Side chains at the interface of a minibinder and a DNA methyltransferase

The target is a DNA methyltransferase from Actinomycetota, possibly a single domain of it: MDERTWERVREVVAGIPAGHVLGYGDVARHAGIRSARLVGRILAEDGADLPWHRVLRSDGTVAEHLRQRQLAELRAEGVTTGNGRVDMPRHRWEPGTERASSGGSDGCAAGSGTGG

The starting design is a minibinder of 84 residues: SKEIEKIKEELKQKAFQKYVKKLEEGGDPYFAVSSKLEAQLRNPNLSKKERKKIKKQIKKLYIKEKKIARKGRIKYKKIKAAID

In silico complex, binder last:
Amino acid sequence: MDERTWERVREVVAGIPAGHVLGYGDVARHAGIRSARLVGRILAEDGADLPWHRVLRSDGTVAEHLRQRQLAELRAEGVTTGNGRVDMPRHRWEPGTERASSGGSDGCAAGSGTGG
Amino acid sequence: SKEIEKIKEELKQKAFQKYVKKLEEGGDPYFAVSSKLEAQLRNPNLSKKERKKIKKQIKKLYIKEKKIARKGRIKYKKIKAAID
């Protein structure tokens, strides 16, 4: 693994929108590394400026000693939690679908007009 | 000076790879080890004392792994700065 791949892990996590989550394995796959554990280590080491609270285990659980804080931050972003776990199917981010940002002007009450 | 910058980049990459290798060897209590201990907490037959002991073990592992990652990061940053 090189620094470019390390930065790719950071970029994937930085891109997770509020109200969405990824598993550690999802981050690894999108960054092109094989180790979901290494994702966890990178975030612990170098993720203080990232939304690391949006990265969980695949079953929607979080580490015991972080659980209260991490779930509270997720709830503040509208993520559904129950029995100490996140509803992963409901909130999992799909980066490919998020990159197609066409049609972003729909349904918004932009009464200010186009400020053009 | 292009040759010097190439050598500097190779040295930084070598130092970085050593750091990452050490990080991978250390395990991750957030992901694998913590899950095993946390599974033990789901045993309904545990006493309050047993639960407290397991939670202490999880916290000690977290602190230990964080120190290993921090030490490695400090070492890498020193080498990188010395190269630049």
């Amino acid at each position: 693994m090189d620094e470019r791949t390390w930065e790719r892990v950071r970029e994937v996590v930085a891109g997770i929108p509020a109200g969405h989550v990824l598993g550690y394995g999802d981050v690894a796959r999108h960054a092109g590394i094989r180790s979901a554990r290494l994702v966890g280590r990178i975030l612990a080491e170098d993720g203080a400026d990232l939304p690391w609270h949006r990265v969980l285990r695949s079953d929607g659980t979080v580490a015991e000693h972080l659980r209260q804080r991490q779930l509270a931050e997720l709830r503040a972003e509208g993520v559904t939690t129950g029995n100490g776990r996140v509803d992963m199917p409901r909130h999992r981010w799909e980066p490919g679908t998020e990159r197609a940002s066409s049609g972003g002007s729909d349904g918004c009450a932009a009464g200010s007009g186009t400020g053009g | 000076s292009k040759e010097i910058e190439k050598i500097k980049e190779e040295l930084k990459q070598k130092a970085f790879q050593k750091y990452v290798k050490k990080l991978e060897e250390g395990g991750d209590p957030y992901f694998a080890v913590s899950s095993k201990l946390e599974a033990q907490l789901r045993n309904p037959n545990l006493s309050k004392k047993e639960r407290k002991k397991i939670k202490k073990q999880i916290k000690k592992l977290y602190i230990k792994e964080k120190k290993i990652a921090r030490k490695g990061r400090i070492k890498y940053k020193k080498i990188k700065a010395a190269i630049d």

The site includes a hydrophobic patch formed by target Met1, Trp6 and Leu38, three arginines (Arg37, Arg41, Arg57) and three glutamates (Glu3, Glu45, Glu64). The binder's first helix runs across the patch and past the arginines to target Glu64, while its second helix meets target His65, Arg41, Glu45 and Glu3.

All structures and effects on binding are computed, and none has been tested by experiment. Each variant is made from, and compared with, the parent sequence, meaning the best design so far.

Rate K18Q+K59Q: helps, hurts, or neutral? It is predicted to help, and both changes are carried forward. Binder position 18, in the first helix, has no steady target contact before or after. In the second helix, Gln59 grazes target His65, where Lys59 had no steady partner. The backbones of binder Pro29 and Phe31 gain hydrogen bonds to target His65 and Arg57 respectively, and binder Tyr30 settles against target Leu43, although Phe31 leaves target Tyr24 and Arg37. The benefit may be indirect, and neither change can be credited alone.

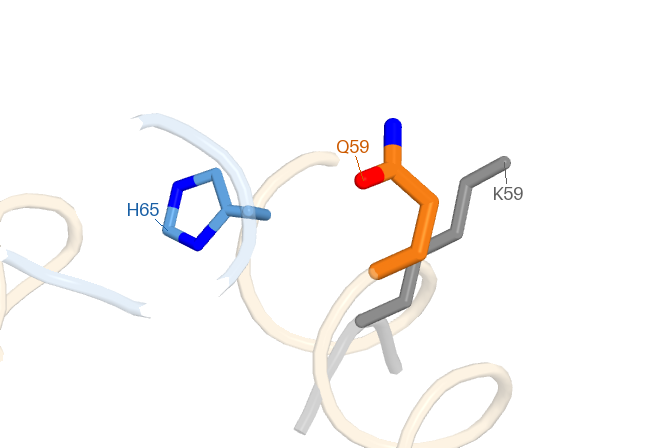
K59Q beside target His65, with the old side chain in gray, the new one in orange and the target in blue. In every panel, a dashed line is a polar contact in that particular model; the text goes by what most predictions agree on, which may be fewer bonds.

How does the F16Y+Q17T variant compare with the parent sequence in affinity? It is predicted to fall far short and is discarded. In the parent's first helix, Phe16 rests against target Met1, Asp2, Glu3 and Trp6, while Gln17 only brushes Met1. The variant cannot be placed reliably on the target. Tyrosine's extra hydroxyl may fit the patch poorly, or the branched threonine may strain the helix, but the two effects cannot be separated.

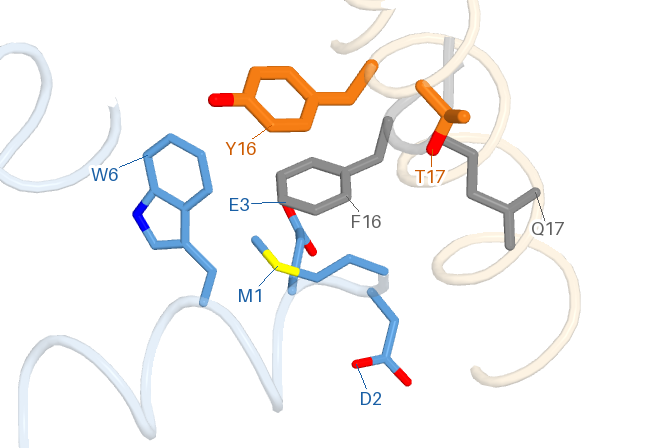
F16Y+Q17T overlaid on the parent's pose, with target Met1, Asp2, Glu3 and Trp6.

Is there reason to worry that R70K might harm binding? Yes, binding is predicted to worsen, so Arg70 stays. This second-helix arginine makes only glancing contact with target Glu45, and the lysine variant has no dependable pose. Lysine keeps the charge with less reach, but so slight a contact does not readily explain the loss.

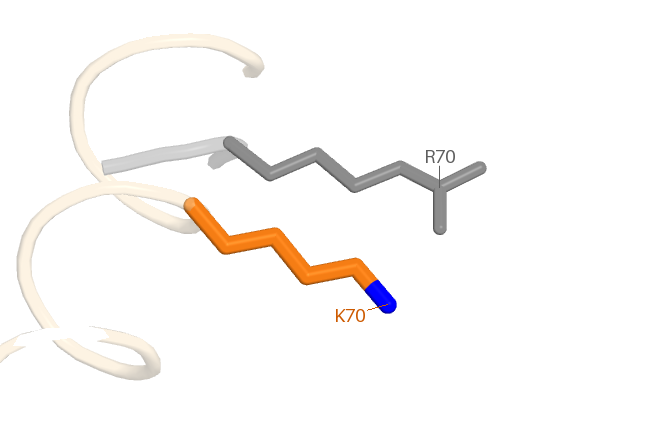
R70K on the binder, with no target residue near enough to draw.

True or false: relative to the parent sequence, G26Y would favor binding. False; predicted binding is about the same, and the change is not kept. Gly26, in the binder's first helix, lightly touches target Arg37 and Arg41, whereas Tyr26 finds no steady partner. The pose shifts, and binder Asp28 gains a salt bridge to target Arg37. Binder Pro29 loses its hydrogen bond to target His65, and binder Tyr30 leaves target Leu43 and Ala44, so gains and losses may cancel.

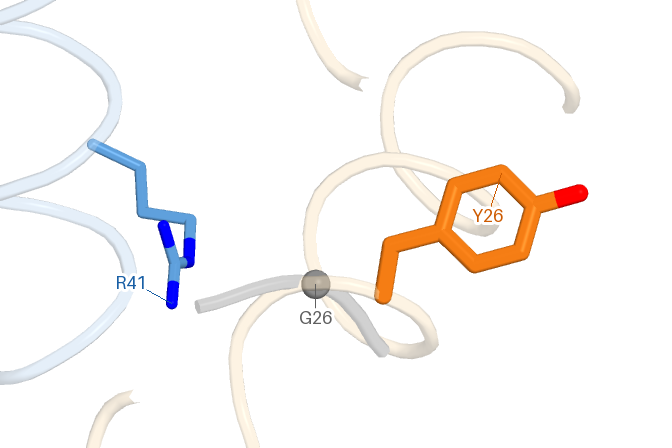
G26Y shown with target Arg41.

How does Y76H alter the interaction between binder and target? The predicted interaction is greatly diminished, and Tyr76 is retained. In the parent's second helix, this tyrosine lies against target Glu3 and hydrogen bonds to it. With histidine, the binder's placement is uncertain, perhaps because the shorter side chain cannot supply both the packing and the bond.

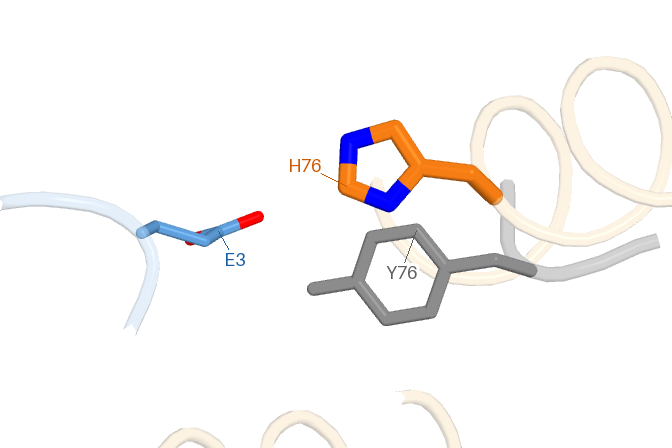
Y76H superimposed on the parent's pose, next to target Glu3.

Rate F16E: helps, hurts, or neutral? It is predicted to hurt badly and is dropped. The change removes the binder ring that covers target Met1, Asp2, Glu3 and Trp6, and no convincing pose emerges. Glutamate probably gives up hydrophobic packing while bringing negative charge close to two acidic residues. Both variants at this position are consistent with a preference for a nonpolar ring.

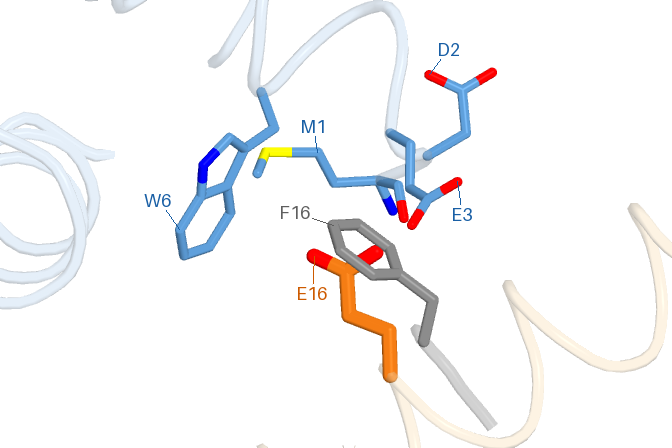
F16E laid onto the parent's pose among target Met1, Asp2, Glu3 and Trp6.

How does the K80M variant compare with the parent sequence in affinity? It falls short in the prediction, so Lys80 remains. Near the end of the binder's second helix, this lysine forms a salt bridge with target Glu3. Methionine is similarly long but uncharged, and the variant has no well-defined pose. Losing the charge pair is the likely cost.

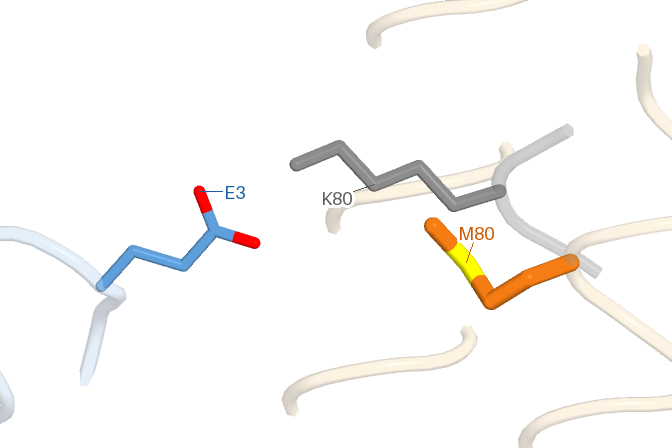
K80M shown with target Glu3.

Should one worry that E38Q might wreck binding? Yes, binding is predicted to worsen sharply, and the change is rejected. From the binder's first helix, Glu38 forms a salt bridge with target Arg57, rests against target Glu64 and hydrogen bonds to that residue's backbone. Glutamine has nearly the same shape, yet the variant cannot be placed with confidence, which suggests that the negative charge matters.

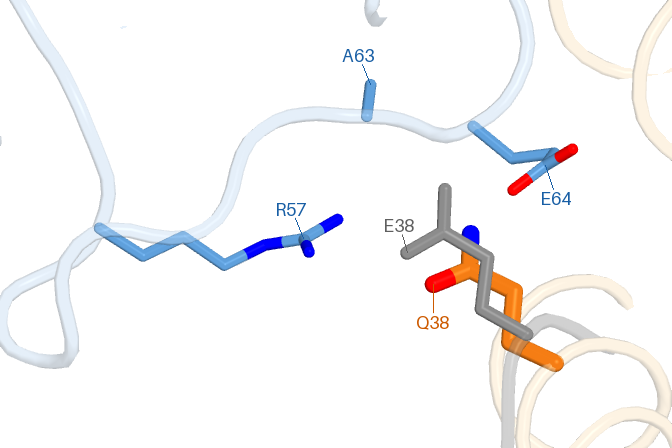
E38Q overlaid on the parent's pose, with target Arg57, Ala63 and Glu64.

True or false: relative to the parent sequence, E65D would favor binding. True, according to the prediction, and Asp65 joins the parent sequence. Glu65, in the binder's second helix, forms a salt bridge with target Arg41, whereas the shorter aspartate only just reaches it. Binder Tyr19 also loses its packing against target Trp6. The negative charge is preserved, but these contacts do not explain the improvement.

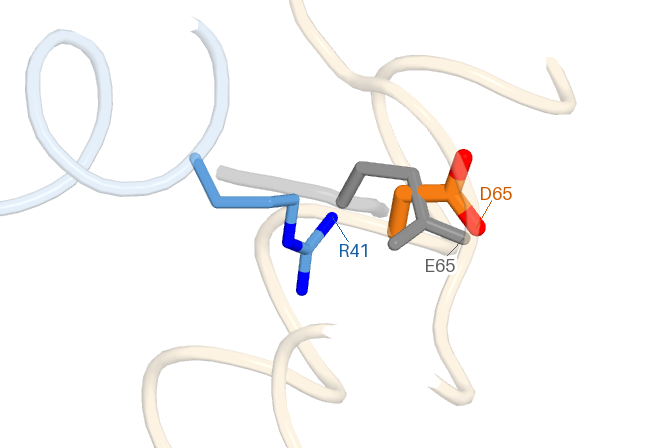
E65D beside target Arg41.

How does Y19K+V33F alter the interaction between binder and target? The modelled interaction is much weaker, and neither change is kept. In the parent's first helix, Tyr19 hydrogen bonds to target Glu45 and Val33 sits against target Arg37. The variant has no reliable pose. Lysine might replace the tyrosine poorly despite the nearby acid, or phenylalanine might crowd Arg37; either or both could be responsible.

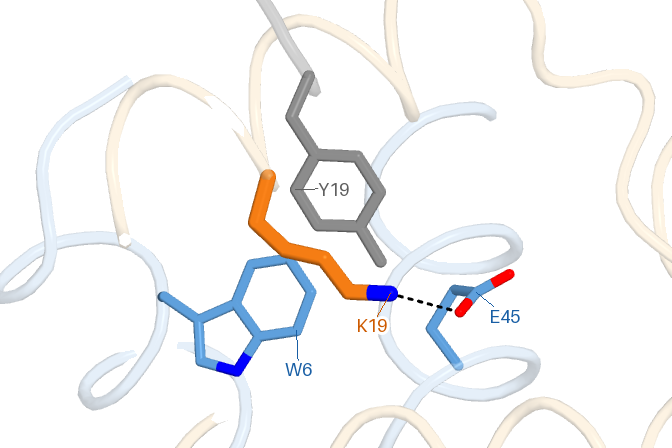
Y19K shown with target Trp6 and Glu45.

Rate G26Q: helps, hurts, or neutral? It is predicted to help greatly and is carried forward. Binder Gly26 brushes target Arg37 and Arg41, and Gln26 brushes only Arg41, but the pose shifts. Binder Tyr19 returns to target Trp6, while target Arg37 gains a salt bridge from binder Asp28 and packing from binder Phe31. Binder Pro29 leaves target Arg41, and binder Tyr30 leaves target Leu43 and Ala44. G26Y produces the same salt bridge without a net benefit, so the recovered aromatic packing may be what sets glutamine apart.

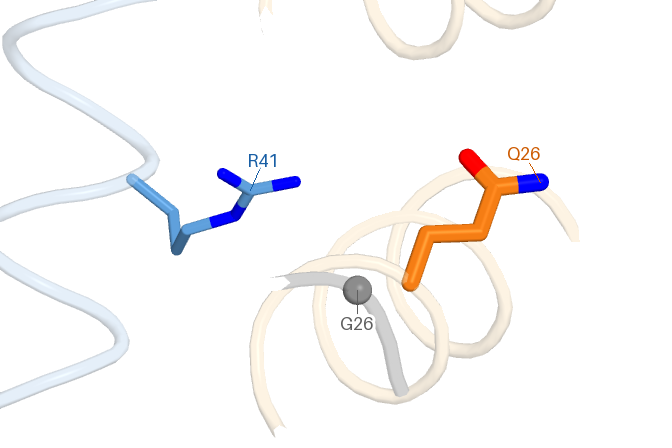
G26Q beside target Arg41.

How does the A69M variant compare with the parent sequence in affinity? It is predicted to outperform the parent and takes its place. Ala69, in the binder's second helix, scarcely reaches target Arg41 and Glu45, whereas Met69 lies against both and against target Ala44. The flexible, nonpolar side chain plausibly fills spare room along the carbon stems of the charged residues. Elsewhere, binder Tyr19 adds packing with target Glu45, and binder Glu24 and Lys66 gain hydrogen bonds to target Ser35 and the Ala44 backbone, respectively.

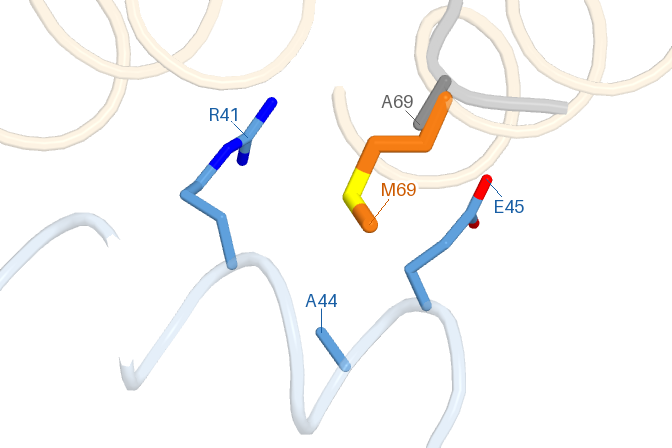
A69M with target Arg41, Ala44 and Glu45, the earlier binder laid onto the variant's pose.

Is there reason to fear that D65W might wreck binding? Yes, binding is expected to become far worse, so Asp65 stays. In the current parent, this aspartate now forms a salt bridge with target Arg41. Tryptophan removes the charge and adds considerable bulk, leaving the pose uncertain. Together with E65D, this suggests that a small acid suits the position.

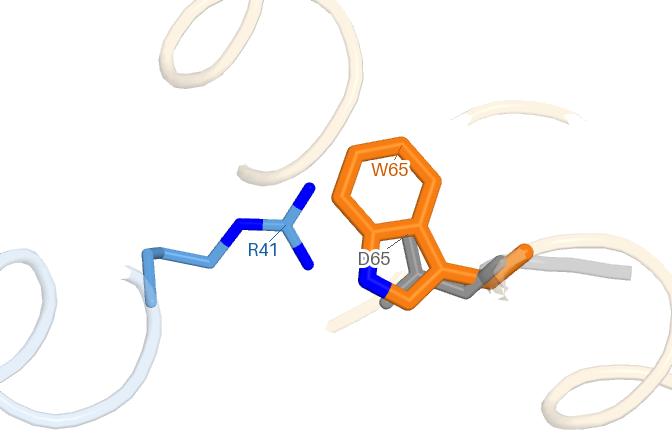
D65W superimposed on the parent's pose, next to target Arg41.

True or false: relative to the parent sequence, E24R would favor binding. False; it is predicted to disfavor binding strongly and is discarded. Glu24, in the binder's first helix, hydrogen bonds to target Ser35 and leans on target Leu38. No dependable pose appears with arginine, whose side chain cannot accept that bond and may be repelled by the target's nearby arginines.

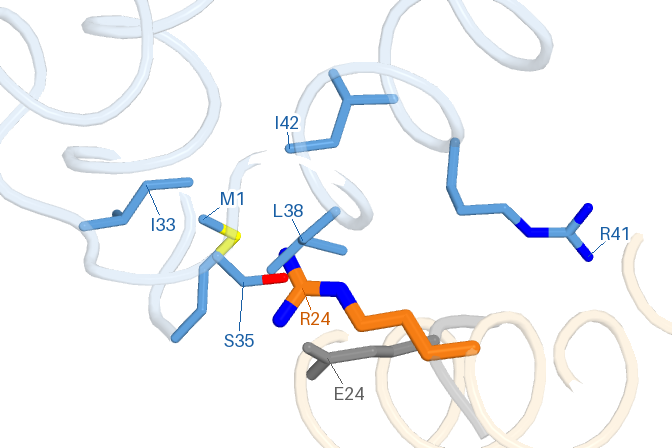
E24R overlaid on the parent's pose, with target Met1, Ile33, Ser35, Leu38, Arg41 and Ile42.

How does L23Q alter the interaction between binder and target? The computed interaction is severely diminished, and Leu23 is retained. This first-helix leucine nestles against target Trp6 and Arg41, and its backbone hydrogen bonds to Arg41. The variant's placement is unresolved. Glutamine could in principle keep the backbone bond, so the likelier problem is a polar amide where nonpolar packing is needed.

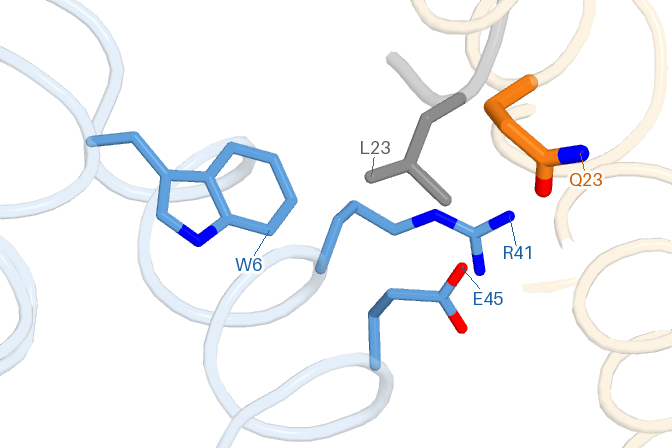
L23Q laid onto the parent's pose, with target Trp6, Arg41 and Glu45.

Rate D28F: helps, hurts, or neutral? It hurts greatly in the prediction and is dropped. Asp28, in the binder's first helix, forms a salt bridge with target Arg37, while the variant yields no trustworthy pose. An aromatic ring can stack on arginine, but here it apparently cannot stand in for the charge pair.

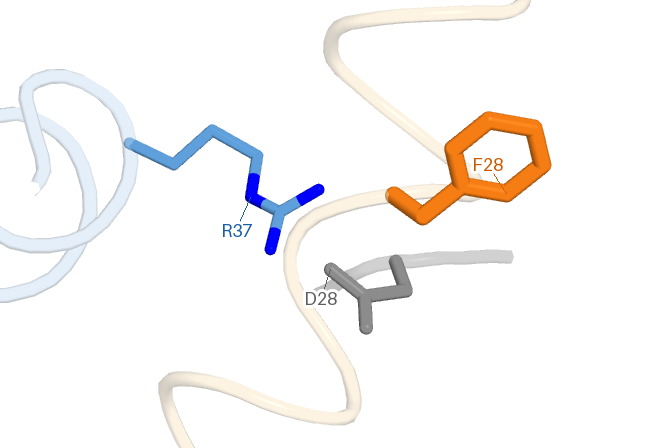
D28F shown with target Arg37.

How does the R42K variant compare with the parent sequence in affinity? It is predicted to match the parent closely and is not adopted. Neither arginine nor lysine at this first-helix position makes steady contact with the target, which may be why the swap is tolerated. Binder Met69 loses its packing against target Glu45 at no evident cost.

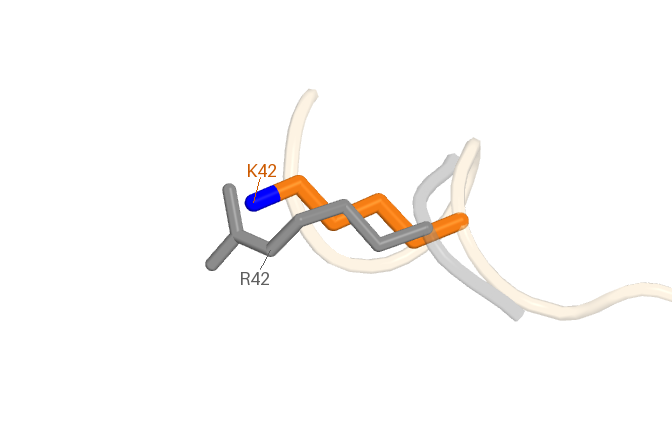
R42K on the binder, with no target residue close enough to show.

Should one worry that E38K might wreck binding? Yes, a large loss is predicted, and Glu38 stays. The binder's glutamate pairs with target Arg57 and holds target Glu64 through packing and a bond to its backbone. Lysine reverses the charge, probably repelling Arg57, and no reliable pose results. Since neutral glutamine also fares very poorly, losing the acid may be enough to explain both results.

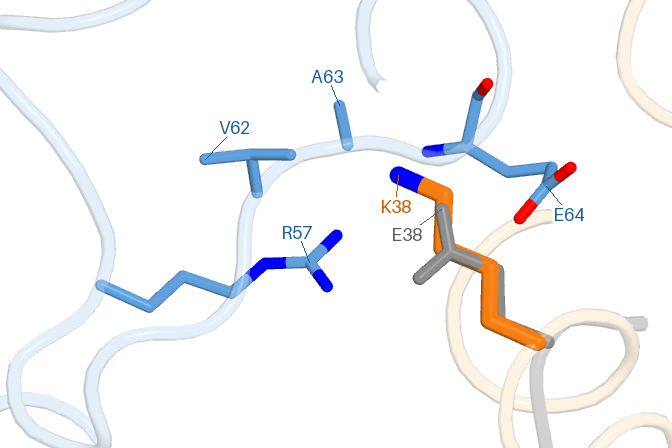
E38K overlaid on the parent's pose, with target Arg57, Val62, Ala63 and Glu64.

The best design overall carries K18Q+G26Q+K59Q+E65D+A69M. It has a confidently modelled interface and is predicted to bind far better than the starting design.

Its sequence is: SKEIEKIKEELKQKAFQQYVKKLEEQGDPYFAVSSKLEAQLRNPNLSKKERKKIKKQIQKLYIKDKKIMRKGRIKYKKIKAAID

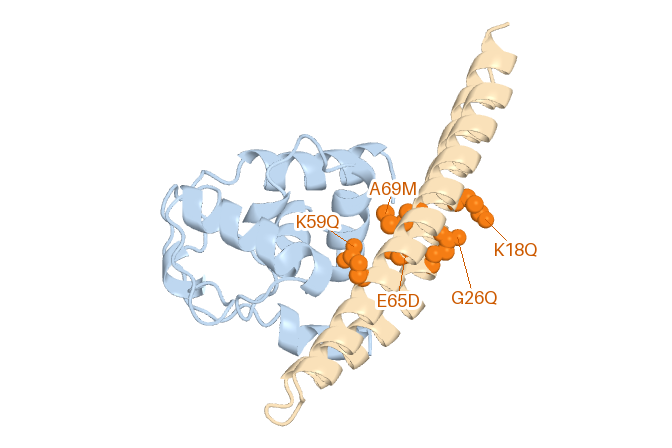
The whole final complex, with the target in pale blue, the binder in pale orange and the side chains that differ from the start as orange spheres.

The predictions favor a binder with a nonpolar face over target Met1, Trp6 and Leu38, supplied here by Phe16, Val20, Leu23 and the ring of Tyr19. Single changes support keeping positions 16 and 23 hydrophobic, while the case for Val20 rests on contacts alone and Tyr19 is changed only as part of a pair. At binder position 69, methionine is favored over alanine for reaching target Arg41, Ala44 and Glu45.

They also favor an acid opposite each of the site's arginines: binder Asp28 for target Arg37, Asp65 for Arg41 and Glu38 for Arg57. Binder Glu24 supplies a hydrogen bond to target Ser35, and binder Tyr19 and Arg73 engage target Glu45. Binder Leu41, Lys55, Ile58 and Tyr62 add packing around target Glu64 and His65, though no variant tests them. Glutamine is favored at binder position 26, apparently for its effect on the pose. Binder Arg70, Tyr76 and Lys80 are worth keeping given how their replacements fare, although they are not among the final design's main contacts.

The changes to avoid, by these predictions, are those that put polar or charged groups into the hydrophobic face, neutralize or reverse the interface acids, or replace the interface aspartates with bulky aromatic rings.